User: The target is the type II secretion system protein GspE N-terminal domain-containing protein from an Omnitrophica bacterium.

Target sequence: MVYSRREIISKKQLFGQILLKRGLITDEQLRDALEAQKKYGGVLGEILVKLGYLTERDVVVALIVQCGFPYIAVNKYDIDPKVLTLLSEEKAKQFNAIPLDKVGDVLSVVMANPLDIATIEEIEKITNCKVATFIATKTEIEEAIKRCYSKKE

Starting minibinder: NWIIRAIIRKYRRIGERIFAELEWIIRELRATSDPGRRRALFDQADRASREFARENAILQGHVLAHDSQELWRFWVRNFMRFMSPVNQAEDLD

Predicted complex (target, then binder):
Amino acid sequence: MVYSRREIISKKQLFGQILLKRGLITDEQLRDALEAQKKYGGVLGEILVKLGYLTERDVVVALIVQCGFPYIAVNKYDIDPKVLTLLSEEKAKQFNAIPLDKVGDVLSVVMANPLDIATIEEIEKITNCKVATFIATKTEIEEAIKRCYSKKE
Amino acid sequence: NWIIRAIIRKYRRIGERIFAELEWIIRELRATSDPGRRRALFDQADRASREFARENAILQGHVLAHDSQELWRFWVRNFMRFMSPVNQAEDLD
């Protein structure tokens, strides 16, 4: 299970090779995606989806099963309103992420894209916390943002 | 639910043993400057962290199977407790 920044960096660097080794994409598909990434930027998993080589679900399953990111059913978790105030609704939407819980200086954050190290670092700057990352689907996170930030009381 | 509480008790016990080991390693790292001893302590911390990762992967299976709010909350907080000594060890490296 992924728990450290070093492991997230390693999984980000190896993600294309992990997909290739597991037979989820071909050599040609990986080459196409890497060329598109070099030319236009972006996250490799999203590029593979845009190119039609994987579905969004395929990418999320690979991140959980093959990379070992911890999954959470975020809509089953009662998020403390005080924890939600650590990240604005606007930032939560921008990052596709929602704060989940806080213990000491550790903030757990659910992310659709846990390989997005730049976003993790930006959340750490905004919140002044060390981030522990969980993964959920983009749909689950969007639903959680709508539910949790609409309560404002 | 006695099943949920039995799972929590088991994994709390496993976690408490691993957290105690990691906390001891951190104290030893702060007390020594010997490079050989420090390398051994970091290796021990890595082994303990990998043990937690294996046990927590099994716990995730239970969490998914029972789909209990109490178990989801325990799982999140147990992982967050683990991250504190992991972060401290990384700061000392």

Model: Nothing here is measured; all structures and effects on binding are a model's predictions.

User: Does histidine in place of the binder's Phe82 reduce its predicted affinity?

Model: Yes, predicted affinity falls, so the starting design remains the running best. Phe82 rests against target Tyr3, whereas histidine only grazes target Val2. Binder Ser49, Asn56 and Leu64 also lose contacts. The more polar ring may be a poorer partner for the tyrosine.

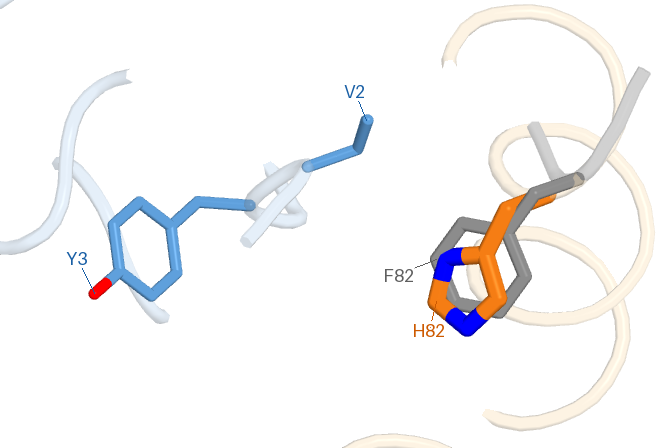
Histidine in place of Phe82 near target Val2 and Tyr3, with the old side chain gray, the new one orange and target residues blue. The close-ups each come from a single predicted structure, whose polar contacts are dashed; the text goes by what most predictions agree on, which may be fewer bonds.

User: Is phenylalanine in place of Trp72 tolerated?

Model: No, computed affinity is lost, and tryptophan stays. It covers target Tyr71, Ile72 and Ala73, while the smaller ring lies against Ile72, Lys76 and Tyr77. Binder Gln69 gains hydrogen bonds, but these apparently fail to offset this shift and the lost contacts of binder Leu64 and Asp67.

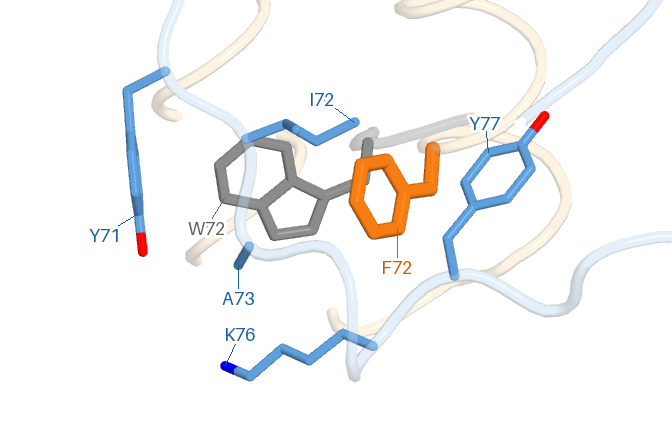
Phenylalanine in place of Trp72, with target Tyr71, Ile72, Ala73, Lys76 and Tyr77.

User: How do glycine in place of Asn1 and arginine in place of Trp72 alter recognition of the target?

Model: Predicted recognition improves, making this the running best. Arginine lies along target Lys76 and Tyr77 and hydrogen-bonds to the Lys76 backbone, which may outweigh the nearby like charge. Binder Arg73 also gains a salt bridge to target Asp101. Position 1 has no steady contact either way, so arginine is the likelier cause, though this step cannot separate them.

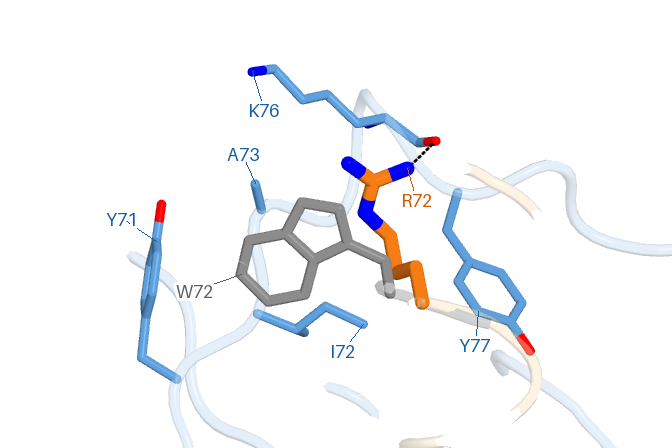
Arginine in place of Trp72, with target Tyr71, Ile72, Lys76 and Tyr77.

User: Does lysine in place of Arg77 strengthen or weaken the complex?

Model: It strengthens the modelled complex and is kept. Both side chains form a salt bridge with target Asp101, and lysine packs less, so local contacts do not explain the gain. It may arise farther away, where binder Ala45 and Ser49 now meet target Met1, and Ser49 hydrogen-bonds to the backbone of target Val2.

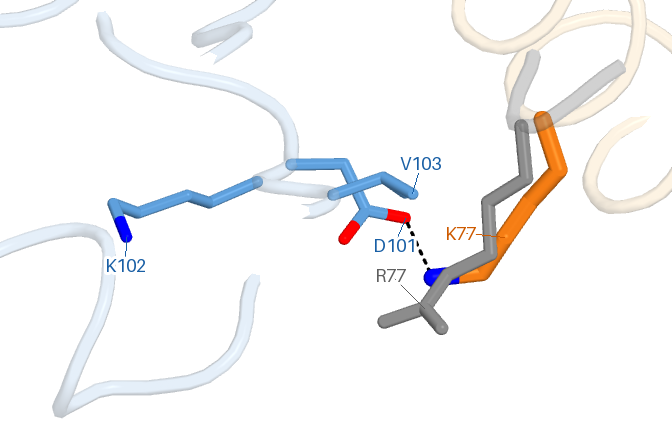
Lysine in place of Arg77, with target Asp101, Lys102 and Val103.

User: Is the variant with arginine in place of Ala6, histidine in place of Phe82 and leucine in place of Ala89 a downgrade from the running best?

Model: Yes, a predicted downgrade, and it is dropped. Histidine keeps contact with target Tyr3 this time, leucine loses alanine's faint touch on target Met1, and binder position 6 stays off the interface. Binder Trp75 also loses its hydrogen bond to target Tyr71. Histidine is a suspect, since it also fares worse alone.

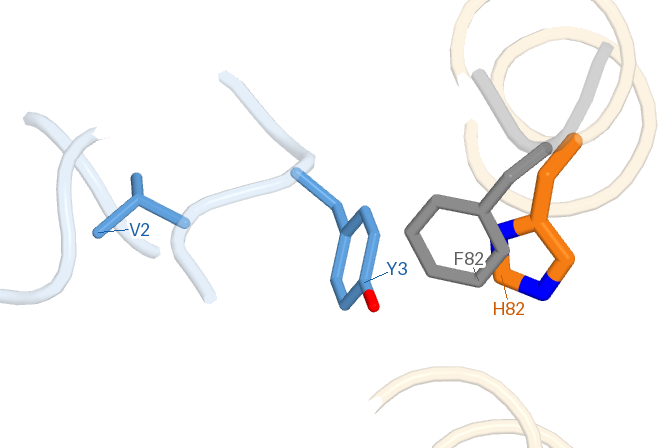
Histidine in place of Phe82, with target Val2 and Tyr3.

User: Would methionine in place of Gln60 make a stronger or a weaker candidate?

Model: Neither; it is predicted to be equivalent, and glutamine stays. Methionine trades a hydrogen bond to the backbone of target Tyr71 for packing against target Pro70 and Tyr71, apparently an even exchange.

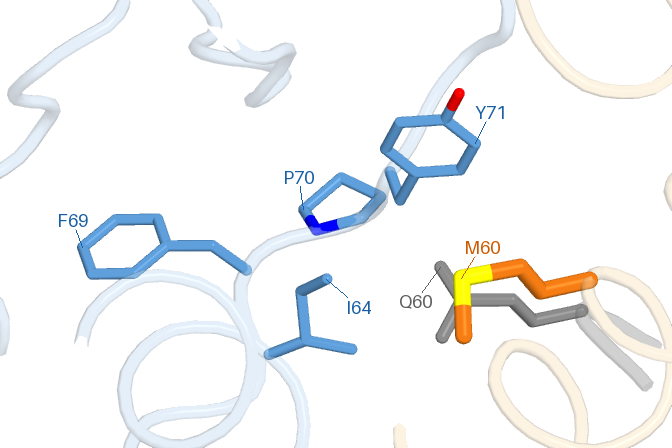
Methionine in place of Gln60, with target Ile64, Phe69, Pro70 and Tyr71.

User: Do leucine in place of Gln60, phenylalanine in place of Val86 and serine in place of Asp93 reduce predicted affinity?

Model: Yes, it is predicted to drop sharply, and none is kept. Leucine cannot make glutamine's hydrogen bond and hardly reaches target Tyr71. Phenylalanine loses valine's packing against target Met1 and Ser4, perhaps because it is too bulky, and serine gives up a slight contact with target Arg6. Each mutation's share of the loss is unclear.

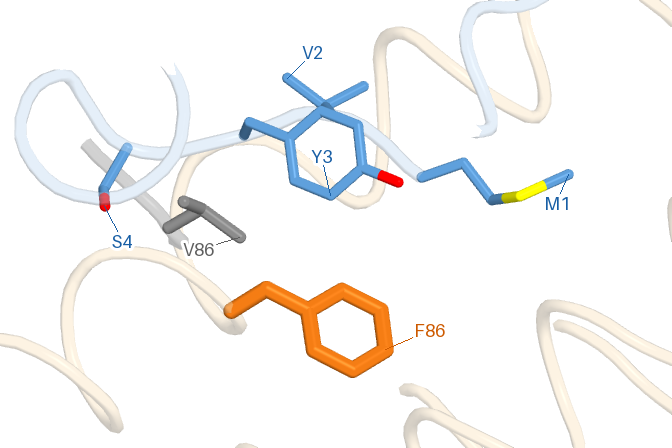
Phenylalanine in place of Val86, with target Met1, Val2, Tyr3 and Ser4.

User: Are tyrosine in place of Trp75, glycine in place of Met80 and glutamine in place of Ser84 tolerated?

Model: Yes, and computed affinity even improves, so all three join the running best. Tyrosine retains the hydrogen bond to the backbone of target Tyr71 and the contact with Phe134, while swapping target Pro70 for Ile72. Glycine surrenders methionine's broad packing on the target's strands, and glutamine only brushes the area around target Val103. New contacts from binder Ala53, Gln60 and Val76 suggest that the helices settle better, but no single mutation can take the credit.

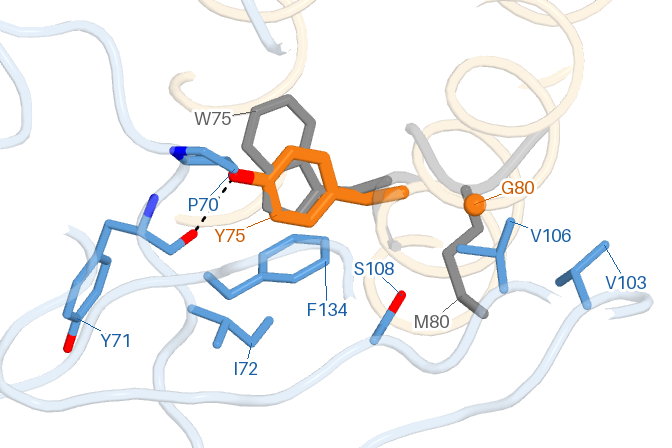
Glycine in place of Met80 and tyrosine in place of Trp75, with target Tyr71, Ile72, Val103, Val106 and Phe134.

User: How do tryptophan in place of Asp46, isoleucine in place of Arg50 and isoleucine in place of Lys77 alter recognition?

Model: Predicted recognition worsens greatly, and the variant is set aside. The original residues touch target Met1, Val2 and Asp101, respectively. Isoleucine cannot reproduce lysine's salt bridge, but the variant has no reliable placement on the target, so any explanation is tentative.

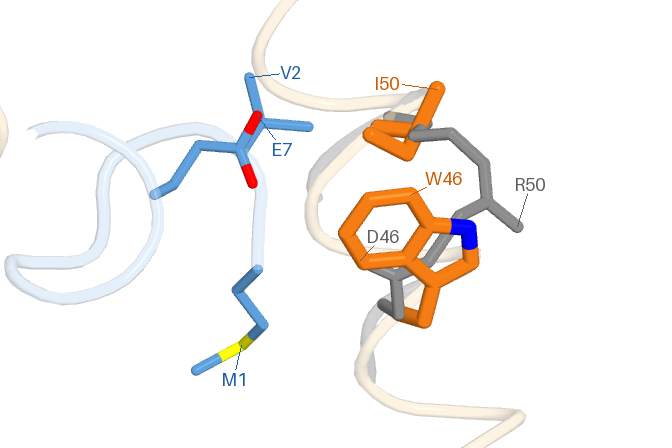
Tryptophan in place of Asp46 and isoleucine in place of Arg50, overlaid on the earlier design's pose, with target Met1, Val2 and Glu7.

User: Do leucine in place of Arg73 and glutamate in place of Tyr75 strengthen or weaken the complex?

Model: They weaken the modelled complex severely, and neither is kept. Glutamate still meets target Phe134 but loses the hydrogen bond to Tyr71 and the packing against Ile72. A negative charge probably suits this hydrophobic patch poorly. Position 73 makes only glancing contacts before and after, though it may contribute.

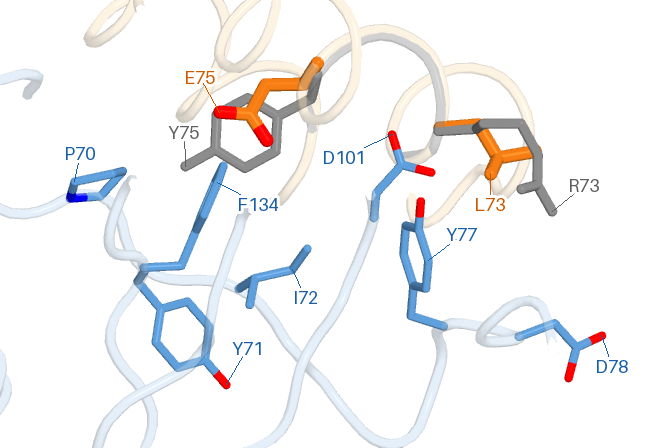
Glutamate in place of Tyr75 and leucine in place of Arg73, with target Tyr71, Ile72, Tyr77 and Phe134.

User: Should methionine in place of Phe82 with tyrosine in place of Asn87 count as a downgrade?

Model: No, the prediction is essentially a lateral move, and the running best stands. Methionine loses contact with target Tyr3. Where asparagine meets only target Lys130, tyrosine also reaches Val106, Val131 and Ala132 and hydrogen-bonds to the Val131 backbone. Gain and loss may cancel.

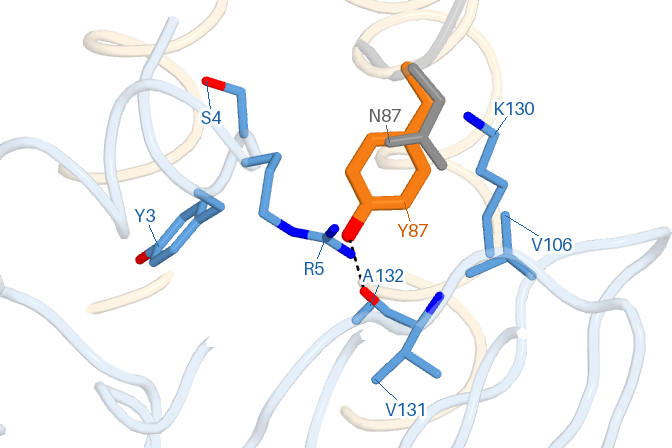
Tyrosine in place of Asn87, with target Val106, Lys130, Val131 and Ala132.

User: Would tryptophan in place of Leu64 and asparagine in place of Lys77 give a stronger or a weaker candidate?

Model: Neither; expected binding is about the same, and they are not adopted. Tryptophan loses leucine's contact with target Tyr71, and asparagine replaces the salt bridge to target Asp101 with a hydrogen bond. Binder Arg73 now pairs with that aspartate, which may compensate.

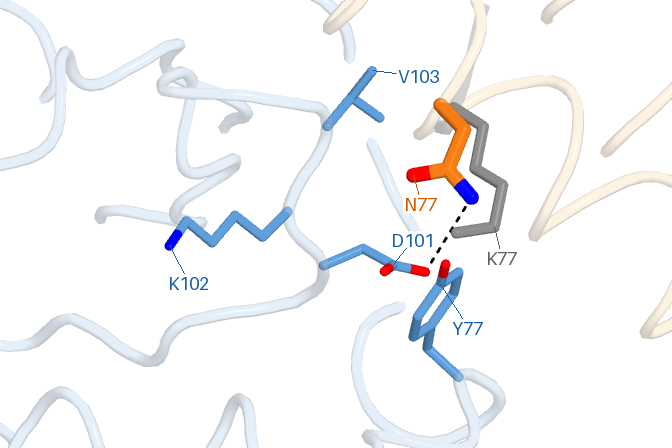
Asparagine in place of Lys77, with target Tyr77, Asp101, Lys102 and Val103.

User: Do leucine in place of Ala45 and tryptophan in place of Met83 reduce computed affinity?

Model: Yes, it is predicted to fall, so both are discarded. Tryptophan keeps methionine's partners and adds target Ser4 and Val131. However, leucine loses alanine's contact with target Met1, and binder Ser49 and Glu90 lose hydrogen bonds. The added bulk may displace the target's N-terminal segment.

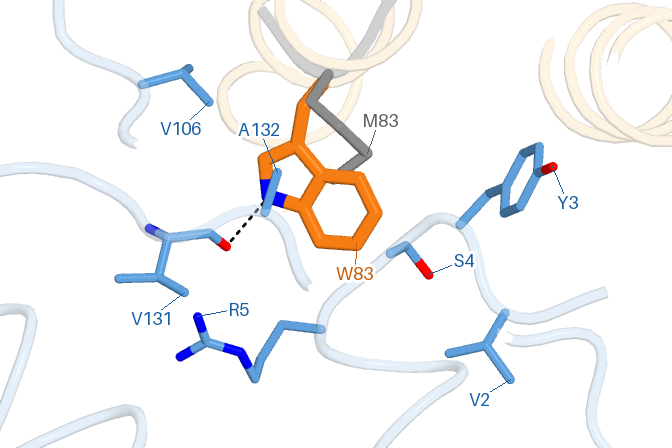
Tryptophan in place of Met83, with target Tyr3, Ser4, Val106, Val131 and Ala132.

User: Are arginine in place of Ala6, glutamate in place of Ile58 and leucine in place of Asp93 tolerated?

Model: Yes, with predicted affinity about unchanged, so the running best stays. Binder positions 6 and 58 make no steady target contact before or after. Leucine packs against target Arg6, which aspartate only skims, while binder Asp67 loses its salt bridge to target Lys76.

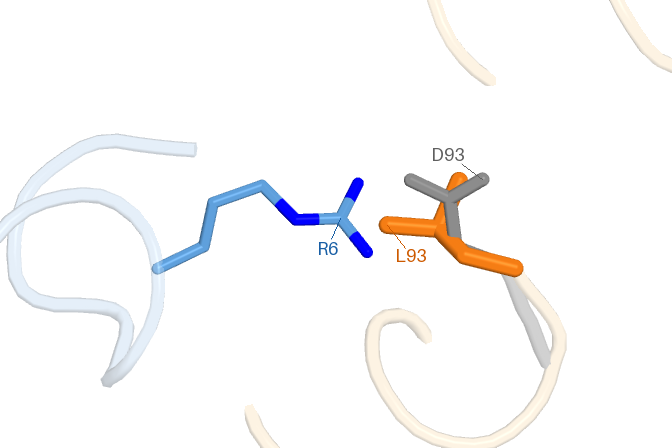
Leucine in place of Asp93, with target Arg6.

User: How do phenylalanine in place of Leu64 and alanine in place of Asp67 alter recognition?

Model: Recognition is predicted to be far worse, and neither is kept. Leu64 normally rests on target Tyr71 and Asp67 pairs with target Lys76, but the variant cannot be placed with confidence. Each contact disappears in an earlier step with little net effect, so neither loss alone readily explains this.

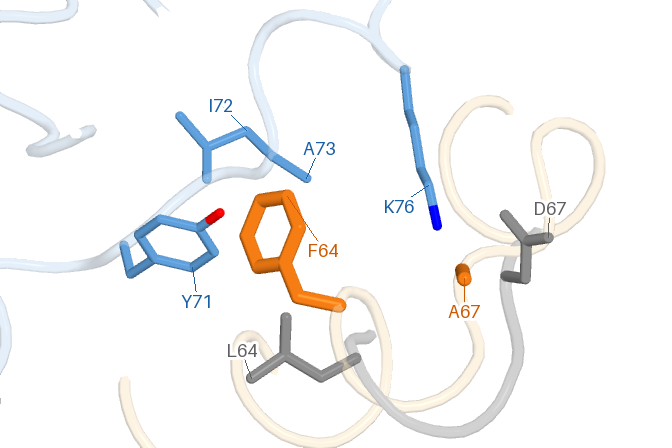
Phenylalanine in place of Leu64 and alanine in place of Asp67, overlaid on the earlier design's pose, with target Tyr71 and Lys76.

User: Which design is best overall?

Model: The one carrying Gly1, Arg72, Tyr75, Lys77, Gly80 and Gln84. It is predicted to be far better than the start, with a confidently modelled interface.

Its sequence: GWIIRAIIRKYRRIGERIFAELEWIIRELRATSDPGRRRALFDQADRASREFARENAILQGHVLAHDSQELRRFYVKNFGRFMQPVNQAEDLD

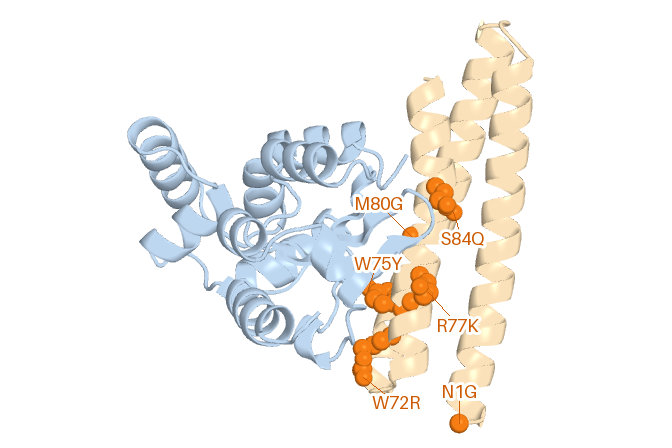
The whole final complex, with the target pale blue, the binder pale orange and side chains that differ from the start as orange spheres.

User: What does this target want from a binder?

Model: The predictions favor a hydrophobic center on the binder's third helix, where Tyr75, Val76 and Phe79 gather around target Phe134. Position 75 seems to need an aromatic side chain that can hydrogen-bond to the backbone of target Tyr71. Polar residues flank this center: binder Arg72 bonds to the backbone of target Lys76, while binder Asp67, Lys77 and Glu90 pair with target Lys76, Asp101 and Arg6, respectively. Position 80 needs no large side chain, at least alongside Tyr75 and Gln84.

They also favor a close fit around the target's N-terminus, with the binder's small Ala45, Ser49 and Val86 against target Met1, and its Phe82 and Met83 against target Tyr3. They disfavor histidine at binder position 82 and phenylalanine at 72. Less certainly, since these mutations come in groups, they argue against glutamate at 75, extra bulk at 45, 46, 83 or 86, and phenylalanine at 64 combined with alanine at 67.